# Fitting a minibinder to Clostridium TtcA

An aspartate on a helix, next to two basic residues and close to a hydrophobic strand, was the landmark of this site on the tRNA 2-thiocytidine(32) synthetase TtcA from Clostridium. A 94-residue minibinder was modelled against it. All structures and effects described here came from computation, not experiment.

Target sequence: MQRLLGKLRRAVGDFNLIQNGYKIAVVLSGRKDSMVLLHLLKKFQSFSPEKFDLIAITLDTMAVSDFSPLETVCSNINVPLYI

Starting binder: QNLELTASLRLPRPPDMSDEEFARRLRRTLRRIRRLRREGRLAAEPVDVPPNIVFAGAISEETDDEEIERTAVRLAERMRRRGLPVLFLFFVFD

The two are predicted to dock like this:
């Protein structure tokens, strides 16, 4: 997590990926890569110089059969989930 | 774990772009992401006008490009119906 977070911070800073006032929706597939991204962005939100809102979204195009694990993860880190 | 963040890309979706044109650009972008990743040249691109809503998605070797396409097209369609510009950020993992 800490190594990934350092890479995210550098990429955001070097390329201006995230700007003040952004409303960022993380697209959750239930696979590890999207879940890692969610946690990275939530942690980054806590110390980012840019102020942005963070939510999660999942769609039926993503072959998720059970939304309960996604709901639990989002609740645990206080990120609203929209389905 | 084994995931390593290698790059990030932006794909803007102007509100007047057709769904078909967006899908073509998305497919081209996904192919470009895979190629540039193999070459070690993948980098973020600036966006001229910041959008109201930004969609962030993960790409890895396990990611199905058809799933990304279906999802991003559906999201772009919803925002077009609302007249909102959108930006897609792709975070690429090893």
């Amino acid at each position: 997590m800490q190594r990934l977070l350092g890479k995210l911070r550098r990429a955001v800073g070097d390329f201006n990926l995230i700007q003040n006032g952004y409303k960022i929706a993380v697209v959750l597939s239930g696979r590890k890569d999207s879940m890692v991204l969610l946690h990275l962005l939530k942690k980054f939100q806590s110390f980012s110089p840019e102020k942005f809102d963070l939510i999660a979204i999942t769609l039926d195009t993503m072959a998720v059969s059970d939304f309960s694990p996604l709901e639990t993860v989002c609740s645990n880190i206080n990120v609203p989930l929209y389905i | 774990q084994n995931l390593e963040l290698t790059a990030s890309l932006r794909l803007p979706r102007p509100p007047d772009m057709s769904d078909e044109e967006f899908a073509r650009r998305l497919r081209r972008t996904l192919r470009r992401i895979r190629r540039l990743r193999r070459e070690g040249r993948l980098a973020a691109e600036p966006v001229d006008v910041p959008p109201n809503i930004v969609f962030a998605g993960a790409i890895s070797e396990e990611t199905d490009d058809e799933e990304i396409e279906r999802t991003a097209v559906r999201l772009a369609e919803r925002m077009r119906r609302r007249g909102l510009p959108v930006l897609f950020l792709f975070f690429v993992f090893d």

Every mutation was made in the binder, on the template, meaning the best design up to that point.

## 1. Position 53

The first variant carried p.Ile53Asp in the binder's second strand, where isoleucine had only grazed target Lys23. It was predicted to bind far less readily and was dropped. No reliable complex emerged. Aspartate suits strands poorly, so it may have disturbed the segment that paired with the target's backbone.

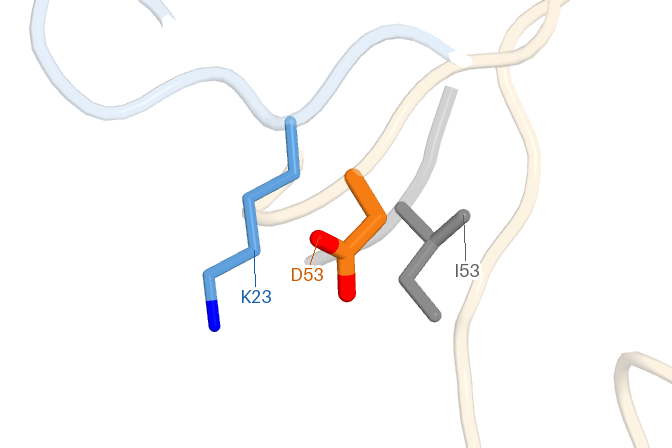
The p.Ile53Asp site near target Lys23, with the old side chain gray, the new one orange and the target blue. Throughout, dashed lines are the polar contacts of just the one model drawn; the text counts only contacts that most of the models share.

## 2. Position 13

In the first strand, p.Arg13Phe replaced an arginine with no persistent target contact. This was a predicted upgrade to binding and became the template. Phenylalanine made no lasting contact either, but binder Leu42 now met target Phe15, and binder Leu75 met target Ile57. Any benefit was presumably indirect.

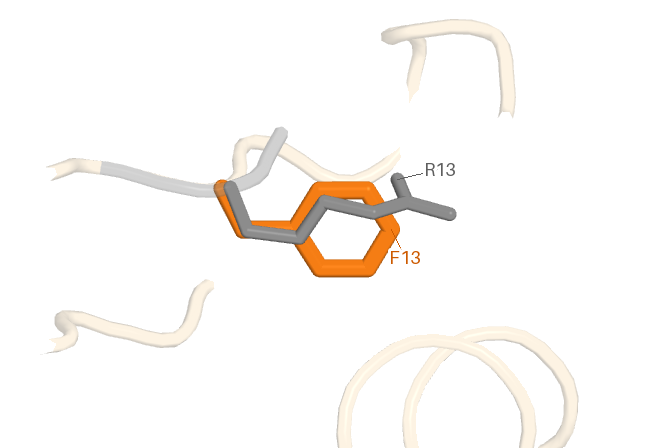
The p.Arg13Phe site, with no target residue close enough to draw.

## 3. Position 10

The mutation p.Arg10Gln removed a first-strand arginine that hydrogen-bonded to the backbone of target Asn16 and lay against Leu17. The computed verdict was stabilizing for binding, and glutamine was carried forward. It kept the Leu17 contact without the hydrogen bond, which was apparently dispensable. Elsewhere, binder Gln1 gained a backbone hydrogen bond to target Lys32, and binder Phe93 reached target Leu4.

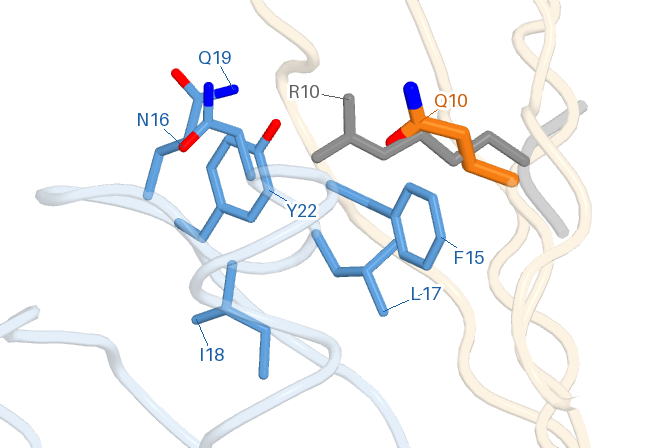
The p.Arg10Gln site beside target Phe15, Asn16, Leu17 and Ile18.

## 4. Position 60

Next came p.Ser60Asp, at a loop serine hydrogen-bonded to the landmark aspartate, target Asp33. The model marked it as probably looser than the template, which stood. The new carboxylate sat beside that of Asp33, and binder Thr63 also lost its hydrogen bond there. Trading a donor for a like charge was the likely cost.

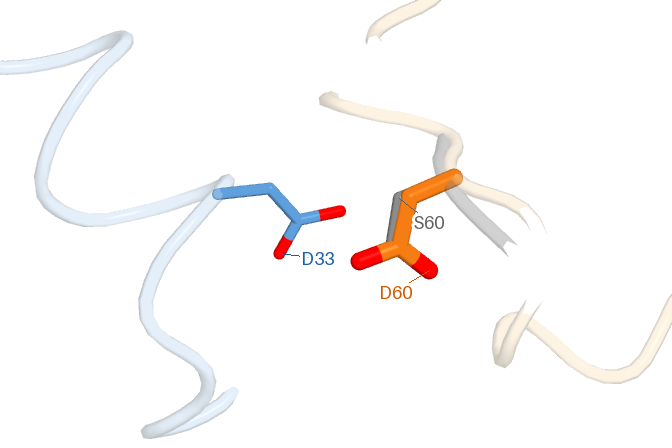
The p.Ser60Asp site next to target Asp33.

## 5. Position 7

With p.Ala7Gly, the first strand lost a methyl group that had no regular partner on the target. The variant was predicted to bind about as before and was not kept. Glycine made no steady contact either, and binder Phe93 left target Leu4 at no evident cost.

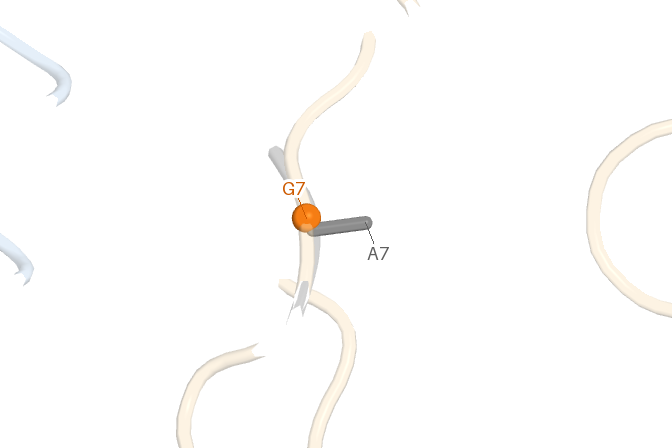
The p.Ala7Gly site, with no target residue within drawing range.

## 6. Positions 8 and 42

This variant combined p.Ser8Val with p.Leu42Ala. The first-strand serine had brushed target Ala11 and Leu17, and the loop leucine had by now only marginal contact with target Phe15. The pair amounted to a predicted upgrade, and both entered the template.

Valine settled against Leu17 and alanine against Phe15, while binder Phe91 gained target Leu41. A strand-favoring hydrophobe plausibly suited Leu17, and a smaller residue may have let the loop approach Phe15, but neither mutation was tested alone.

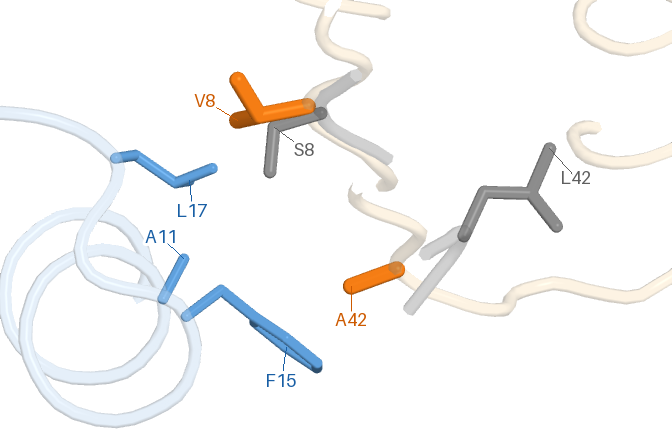
The p.Ser8Val and p.Leu42Ala sites with target Ala11, Phe15 and Leu17.

## 7. Position 87

In the third strand, p.Leu87Tyr replaced a leucine resting on target Tyr22. It was computed to be strongly destabilizing for binding and was discarded. The new ring hardly reached Tyr22, and binder Phe91 lost target Leu41. Perhaps the rigid aromatic could not fit where leucine had.

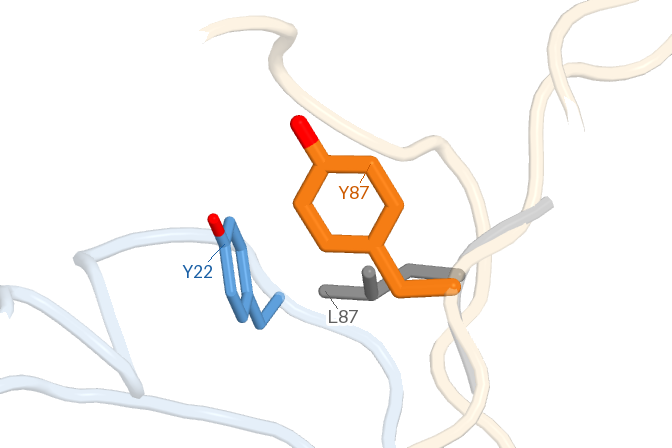
The p.Leu87Tyr site beside target Tyr22.

## 8. Position 8

The mutation p.Val8Ile lengthened the side chain lying against target Leu17. Predicted binding was about indistinguishable from the template's, so valine stayed. Isoleucine held the same contact, although the salt bridge from binder Glu4 to target Arg3 lapsed. Either branched hydrophobe seemed adequate.

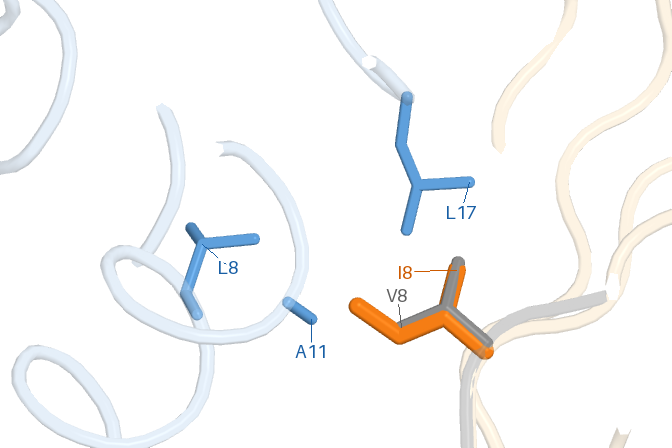
The p.Val8Ile site among target Leu8, Ala11 and Leu17.

## 9. Position 53

The mutation p.Ile53Asp was tried on the current template, where isoleucine now leaned on target Ala25. The variant was expected to bind much less readily and was rejected. Aspartate only skimmed target Lys23, and salt bridges to target Arg3 and Asp60 vanished elsewhere. The nearby lysine apparently could not compensate for losing a hydrophobic strand residue.

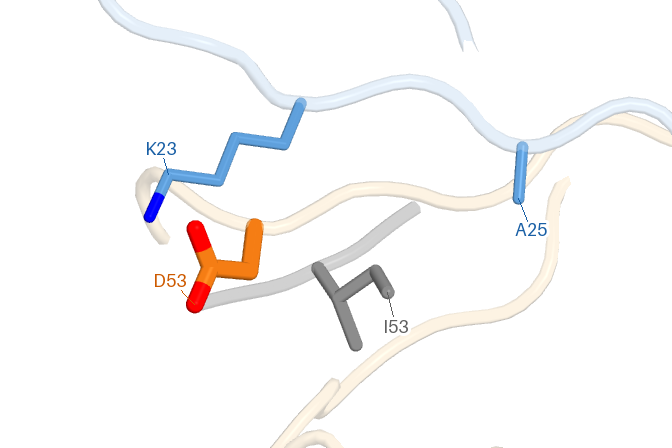
The p.Ile53Asp site with target Lys23 and Ala25.

## 10. Position 54

Next door, p.Val54Tyr altered a residue that nestled against target Tyr22 and Ile24 and made backbone hydrogen bonds with Lys23 and Ala25. This was a large predicted downgrade, so valine remained. Tyrosine preserved those contacts, but binder Pro51 and Leu87 both lost target Tyr22. The ring probably crowded out its neighbors.

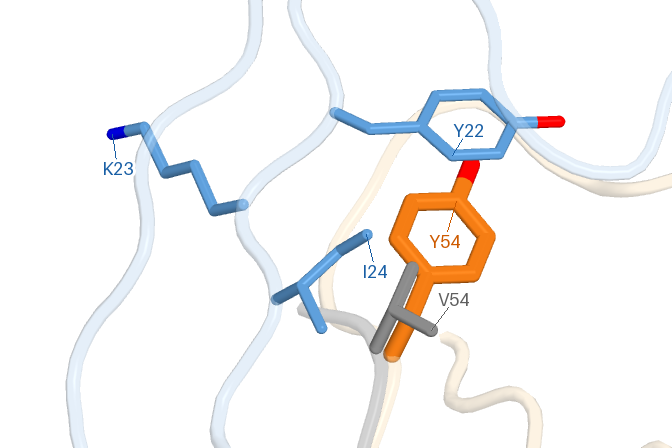
The p.Val54Tyr site against target Tyr22, Lys23 and Ile24.

## 11. Position 91

The mutation p.Phe91Arg replaced a third-strand ring that contacted target Leu37 and Leu41. The prediction was severely destabilizing for binding, and the template was unchanged. The variant could not be placed on the target with confidence. A charged group would be costly to bury against those leucines, which may explain why.

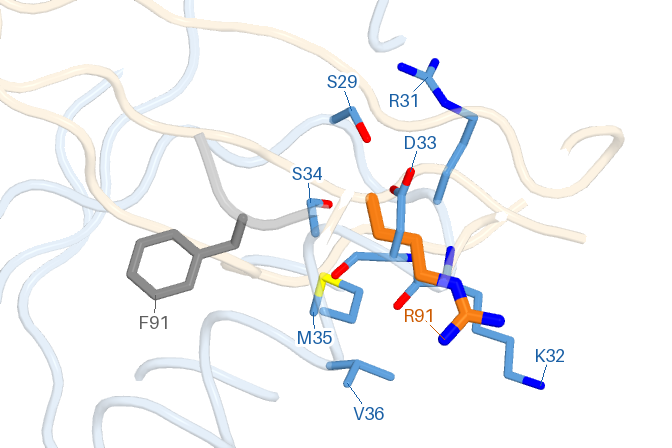
The p.Phe91Arg variant laid onto the earlier design's pose, near target Arg31, Lys32, Asp33 and Val36.

## 12. Position 57

In the second strand, p.Gly57Phe put a ring where glycine had scarcely touched target Leu37. It came out roughly level with the template in predicted binding and was not adopted. Phenylalanine found target Val27, while binder Arg74 lost target Thr61. There seemed to be room here, but little reward for filling it.

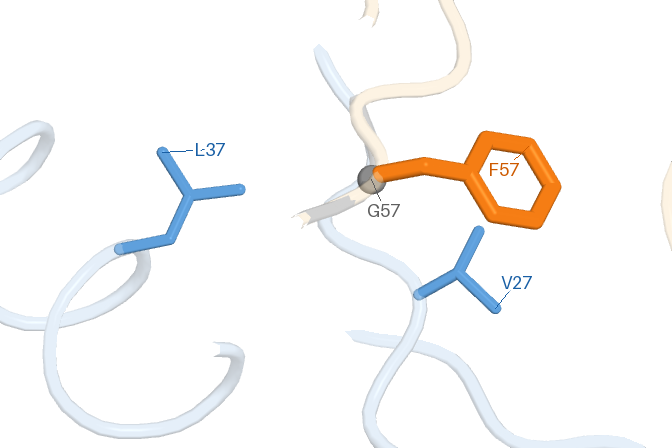
The p.Gly57Phe site with target Val27 and Leu37.

## 13. Position 5

With p.Leu5Gly, the first strand gave up a side chain lying against target Lys7 and Leu8. The binder was predicted to engage far less readily, so leucine was retained. Glycine kept just a trace of contact with Lys7. Binder Leu3 also lost target Lys32, Asp33 and Val36, despite some new contacts elsewhere, suggesting that Leu5 had anchored the amino-terminal segment.

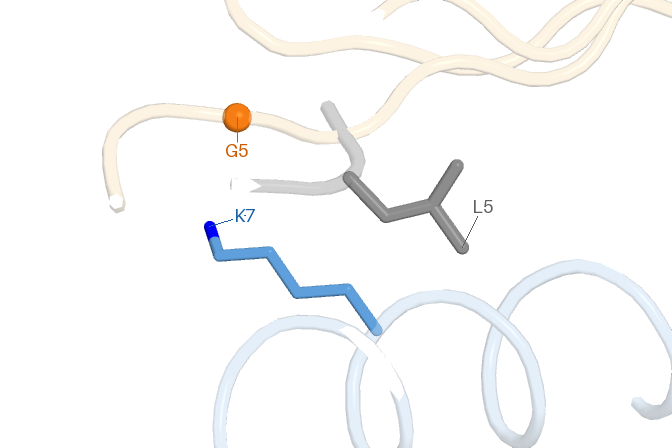
The p.Leu5Gly site near target Lys7, with the old binder laid onto the new pose.

## 14. Positions 5 and 71

Here p.Leu5Tyr, at that same leucine beside target Lys7 and Leu8, accompanied p.Thr71Met in the second helix. The threonine had hydrogen-bonded to target Thr61 and touched Met62. Together they were a major predicted downgrade, and neither was kept.

Tyrosine contacted target Leu4, Lys7, Leu8 and Leu40 and formed hydrogen bonds involving the backbone. Methionine turned to target Val27 and Leu59, abandoning the threonine's partners, while binder Leu75 lost target Ile57 and binder Phe91 lost target Leu41. The new contacts apparently did not repay the losses, though this variant could not apportion the cost.

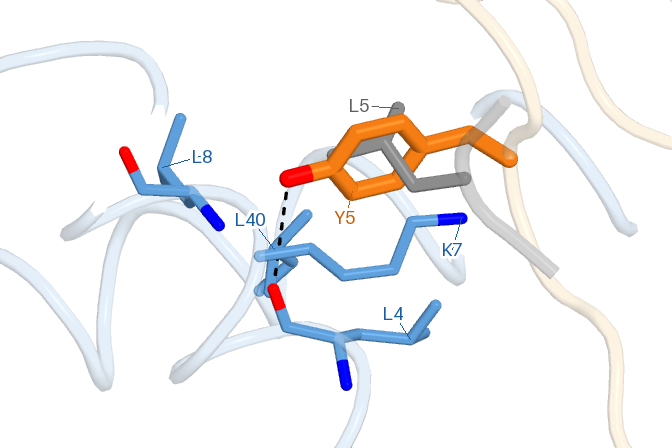
The p.Leu5Tyr site in the double mutant, with target Leu4, Lys7, Leu8 and Leu40.

## 15. Position 5

The mutation p.Leu5Tyr was then made alone, again replacing the leucine against target Lys7 and Leu8. It was computed as destabilizing for binding and set aside. This time tyrosine merely brushed target Leu4 and Lys7, and binder Phe91 again lost target Leu41. Since both glycine and tyrosine fell short, a medium aliphatic side chain seemed the best fit. The milder penalty here suggested that p.Thr71Met had added a cost in the pair.

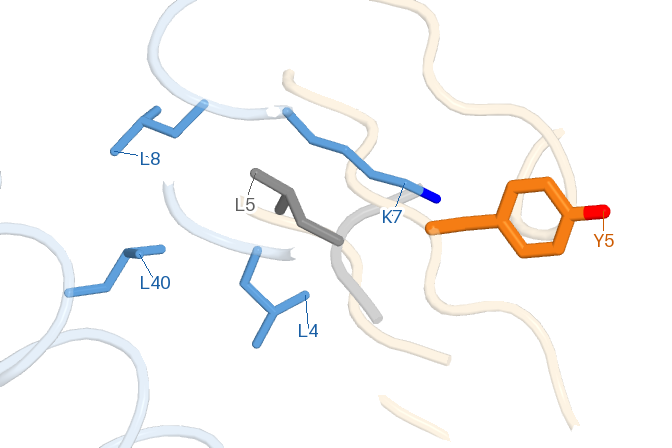
The single p.Leu5Tyr mutation, with target Leu4, Lys7, Leu8 and Leu40.

## 16. Positions 58 and 75

This variant paired p.Ala58Leu in the second strand with p.Leu75Ala in the second helix. Ala58 had sat against target Asp33 and Leu37, and Leu75 against target Ile57 and Leu59. The model indicated looser binding than the template's, and both were dropped.

Leu58 kept the alanine's partners, but Ala75 only grazed target Val27 and Leu59, and binder Leu3 shifted from target Lys32, Asp33 and Val36 to Leu4. Crowding at one position, a cavity at the other, or both could have been responsible.

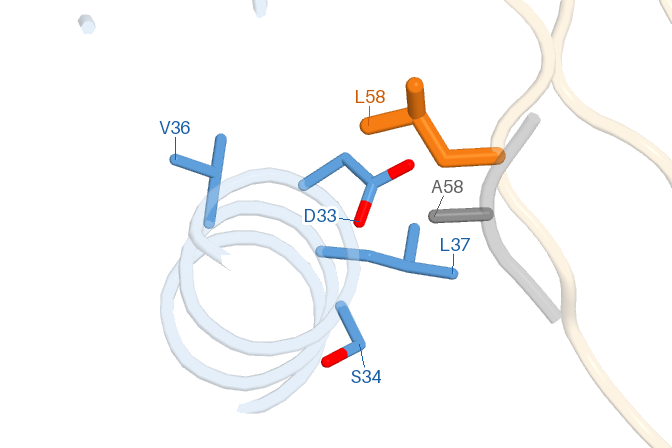
The p.Ala58Leu site among target Asp33, Ser34, Val36 and Leu37.

## 17. Position 56

The mutation p.Ala56Tyr enlarged a second-strand residue whose backbone paired with target Ala25 and Val27. The variant was predicted to bind far less readily, so alanine stayed. Tyrosine kept the pairing, reached target Ile24, Val26 and Leu41, and hydrogen-bonded to the backbone of target Leu17. However, binder Leu3, Leu5 and Val54 lost target Asp33, Leu8 and Ile24, respectively. The ring likely acted as a wedge.

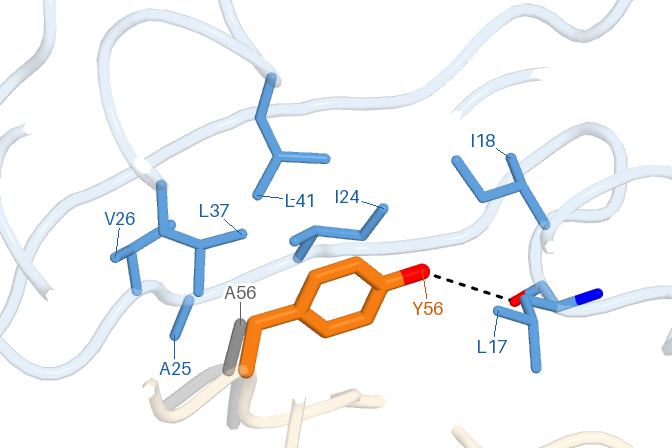
The p.Ala56Tyr site among target Leu17, Ile24, Val26 and Leu41.

## 18. Positions 49 and 63

Two loop mutations, p.Val49Ile and p.Thr63Ile, came together. Val49 had no consistent target contact, whereas Thr63 hydrogen-bonded to target Asp33. The combination was a predicted downgrade and was not retained. Ile49 remained unengaged, and Ile63 made only glancing contact with target Arg31 and Asp33. Losing the hydroxyl was the more obvious explanation, though it was not isolated.

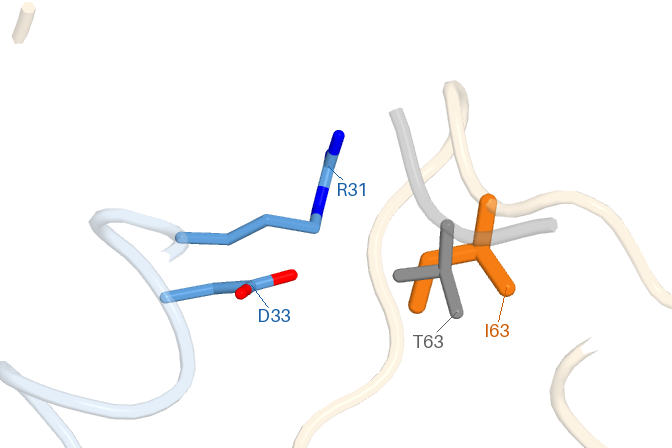
The p.Thr63Ile site near target Arg31 and Asp33.

## 19. Position 55

The mutation p.Phe55Ala removed a second-strand ring that covered target Ala25 and Ile57. The computed effect was destabilizing for binding, and phenylalanine was kept. Alanine was left just short of firm contact with Ala25, and binder Leu75 lost target Leu59. The ring had probably filled the space between the paired strands and the binder's helix.

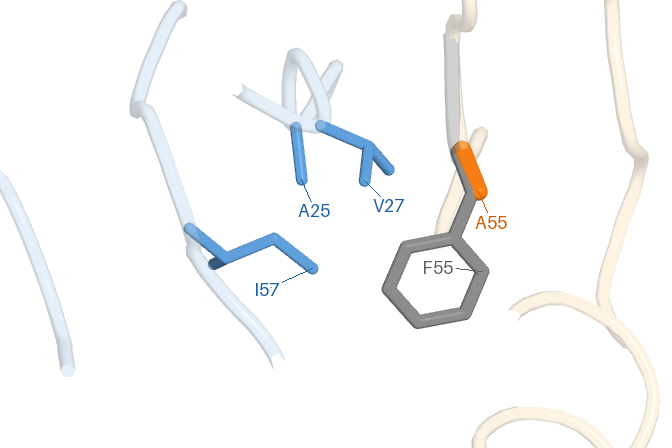
The p.Phe55Ala site with target Ala25, Val27 and Ile57.

## What this target wants

The best design was variant 6, carrying p.Ser8Val, p.Arg10Gln, p.Arg13Phe and p.Leu42Ala. It had a confidently modelled interface and was predicted to bind far better than the starting binder.

Final binder: QNLELTAVLQLPFPPDMSDEEFARRLRRTLRRIRRLRREGRAAAEPVDVPPNIVFAGAISEETDDEEIERTAVRLAERMRRRGLPVLFLFFVFD

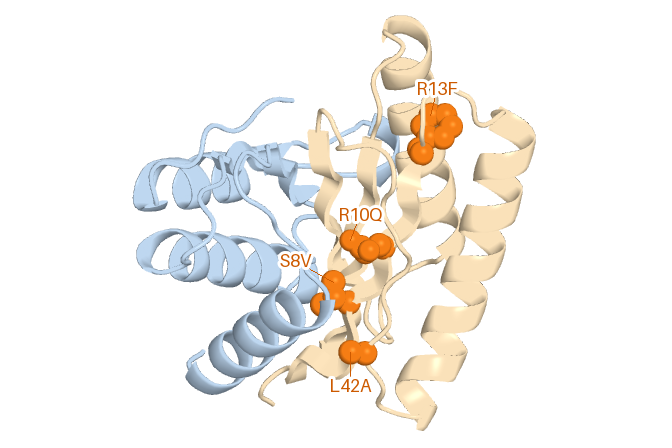
The final complex, with the target pale blue, the binder pale orange and side chains differing from the start shown as orange spheres.

The predictions favored a binder strand paired with the target backbone from Lys23 to Val27, bearing hydrophobes of the right size: isoleucine at 53, valine at 54, phenylalanine at 55 and alanine at 56. Around it, they favored binder Leu5 against target Lys7 and Leu8, Leu87 against target Tyr22, and Phe91 against target Leu37 and Leu41.

At the edge, the preferred designs put valine or isoleucine at binder position 8 and glutamine at 10 beside target Leu17, with Ala42 beside target Phe15. Binder Phe13 helped for reasons that remained unclear. Target Asp33 was best met by small hydroxyl donors, binder Ser60 and, less certainly, Thr63.

The models disfavored an acid facing Asp33, charges at binder positions 53 and 91, and stripping the side chains from 5 or 55. They also disfavored tyrosine at 5, 54, 56 and 87, where even a well-contacted ring came with losses elsewhere in the interface.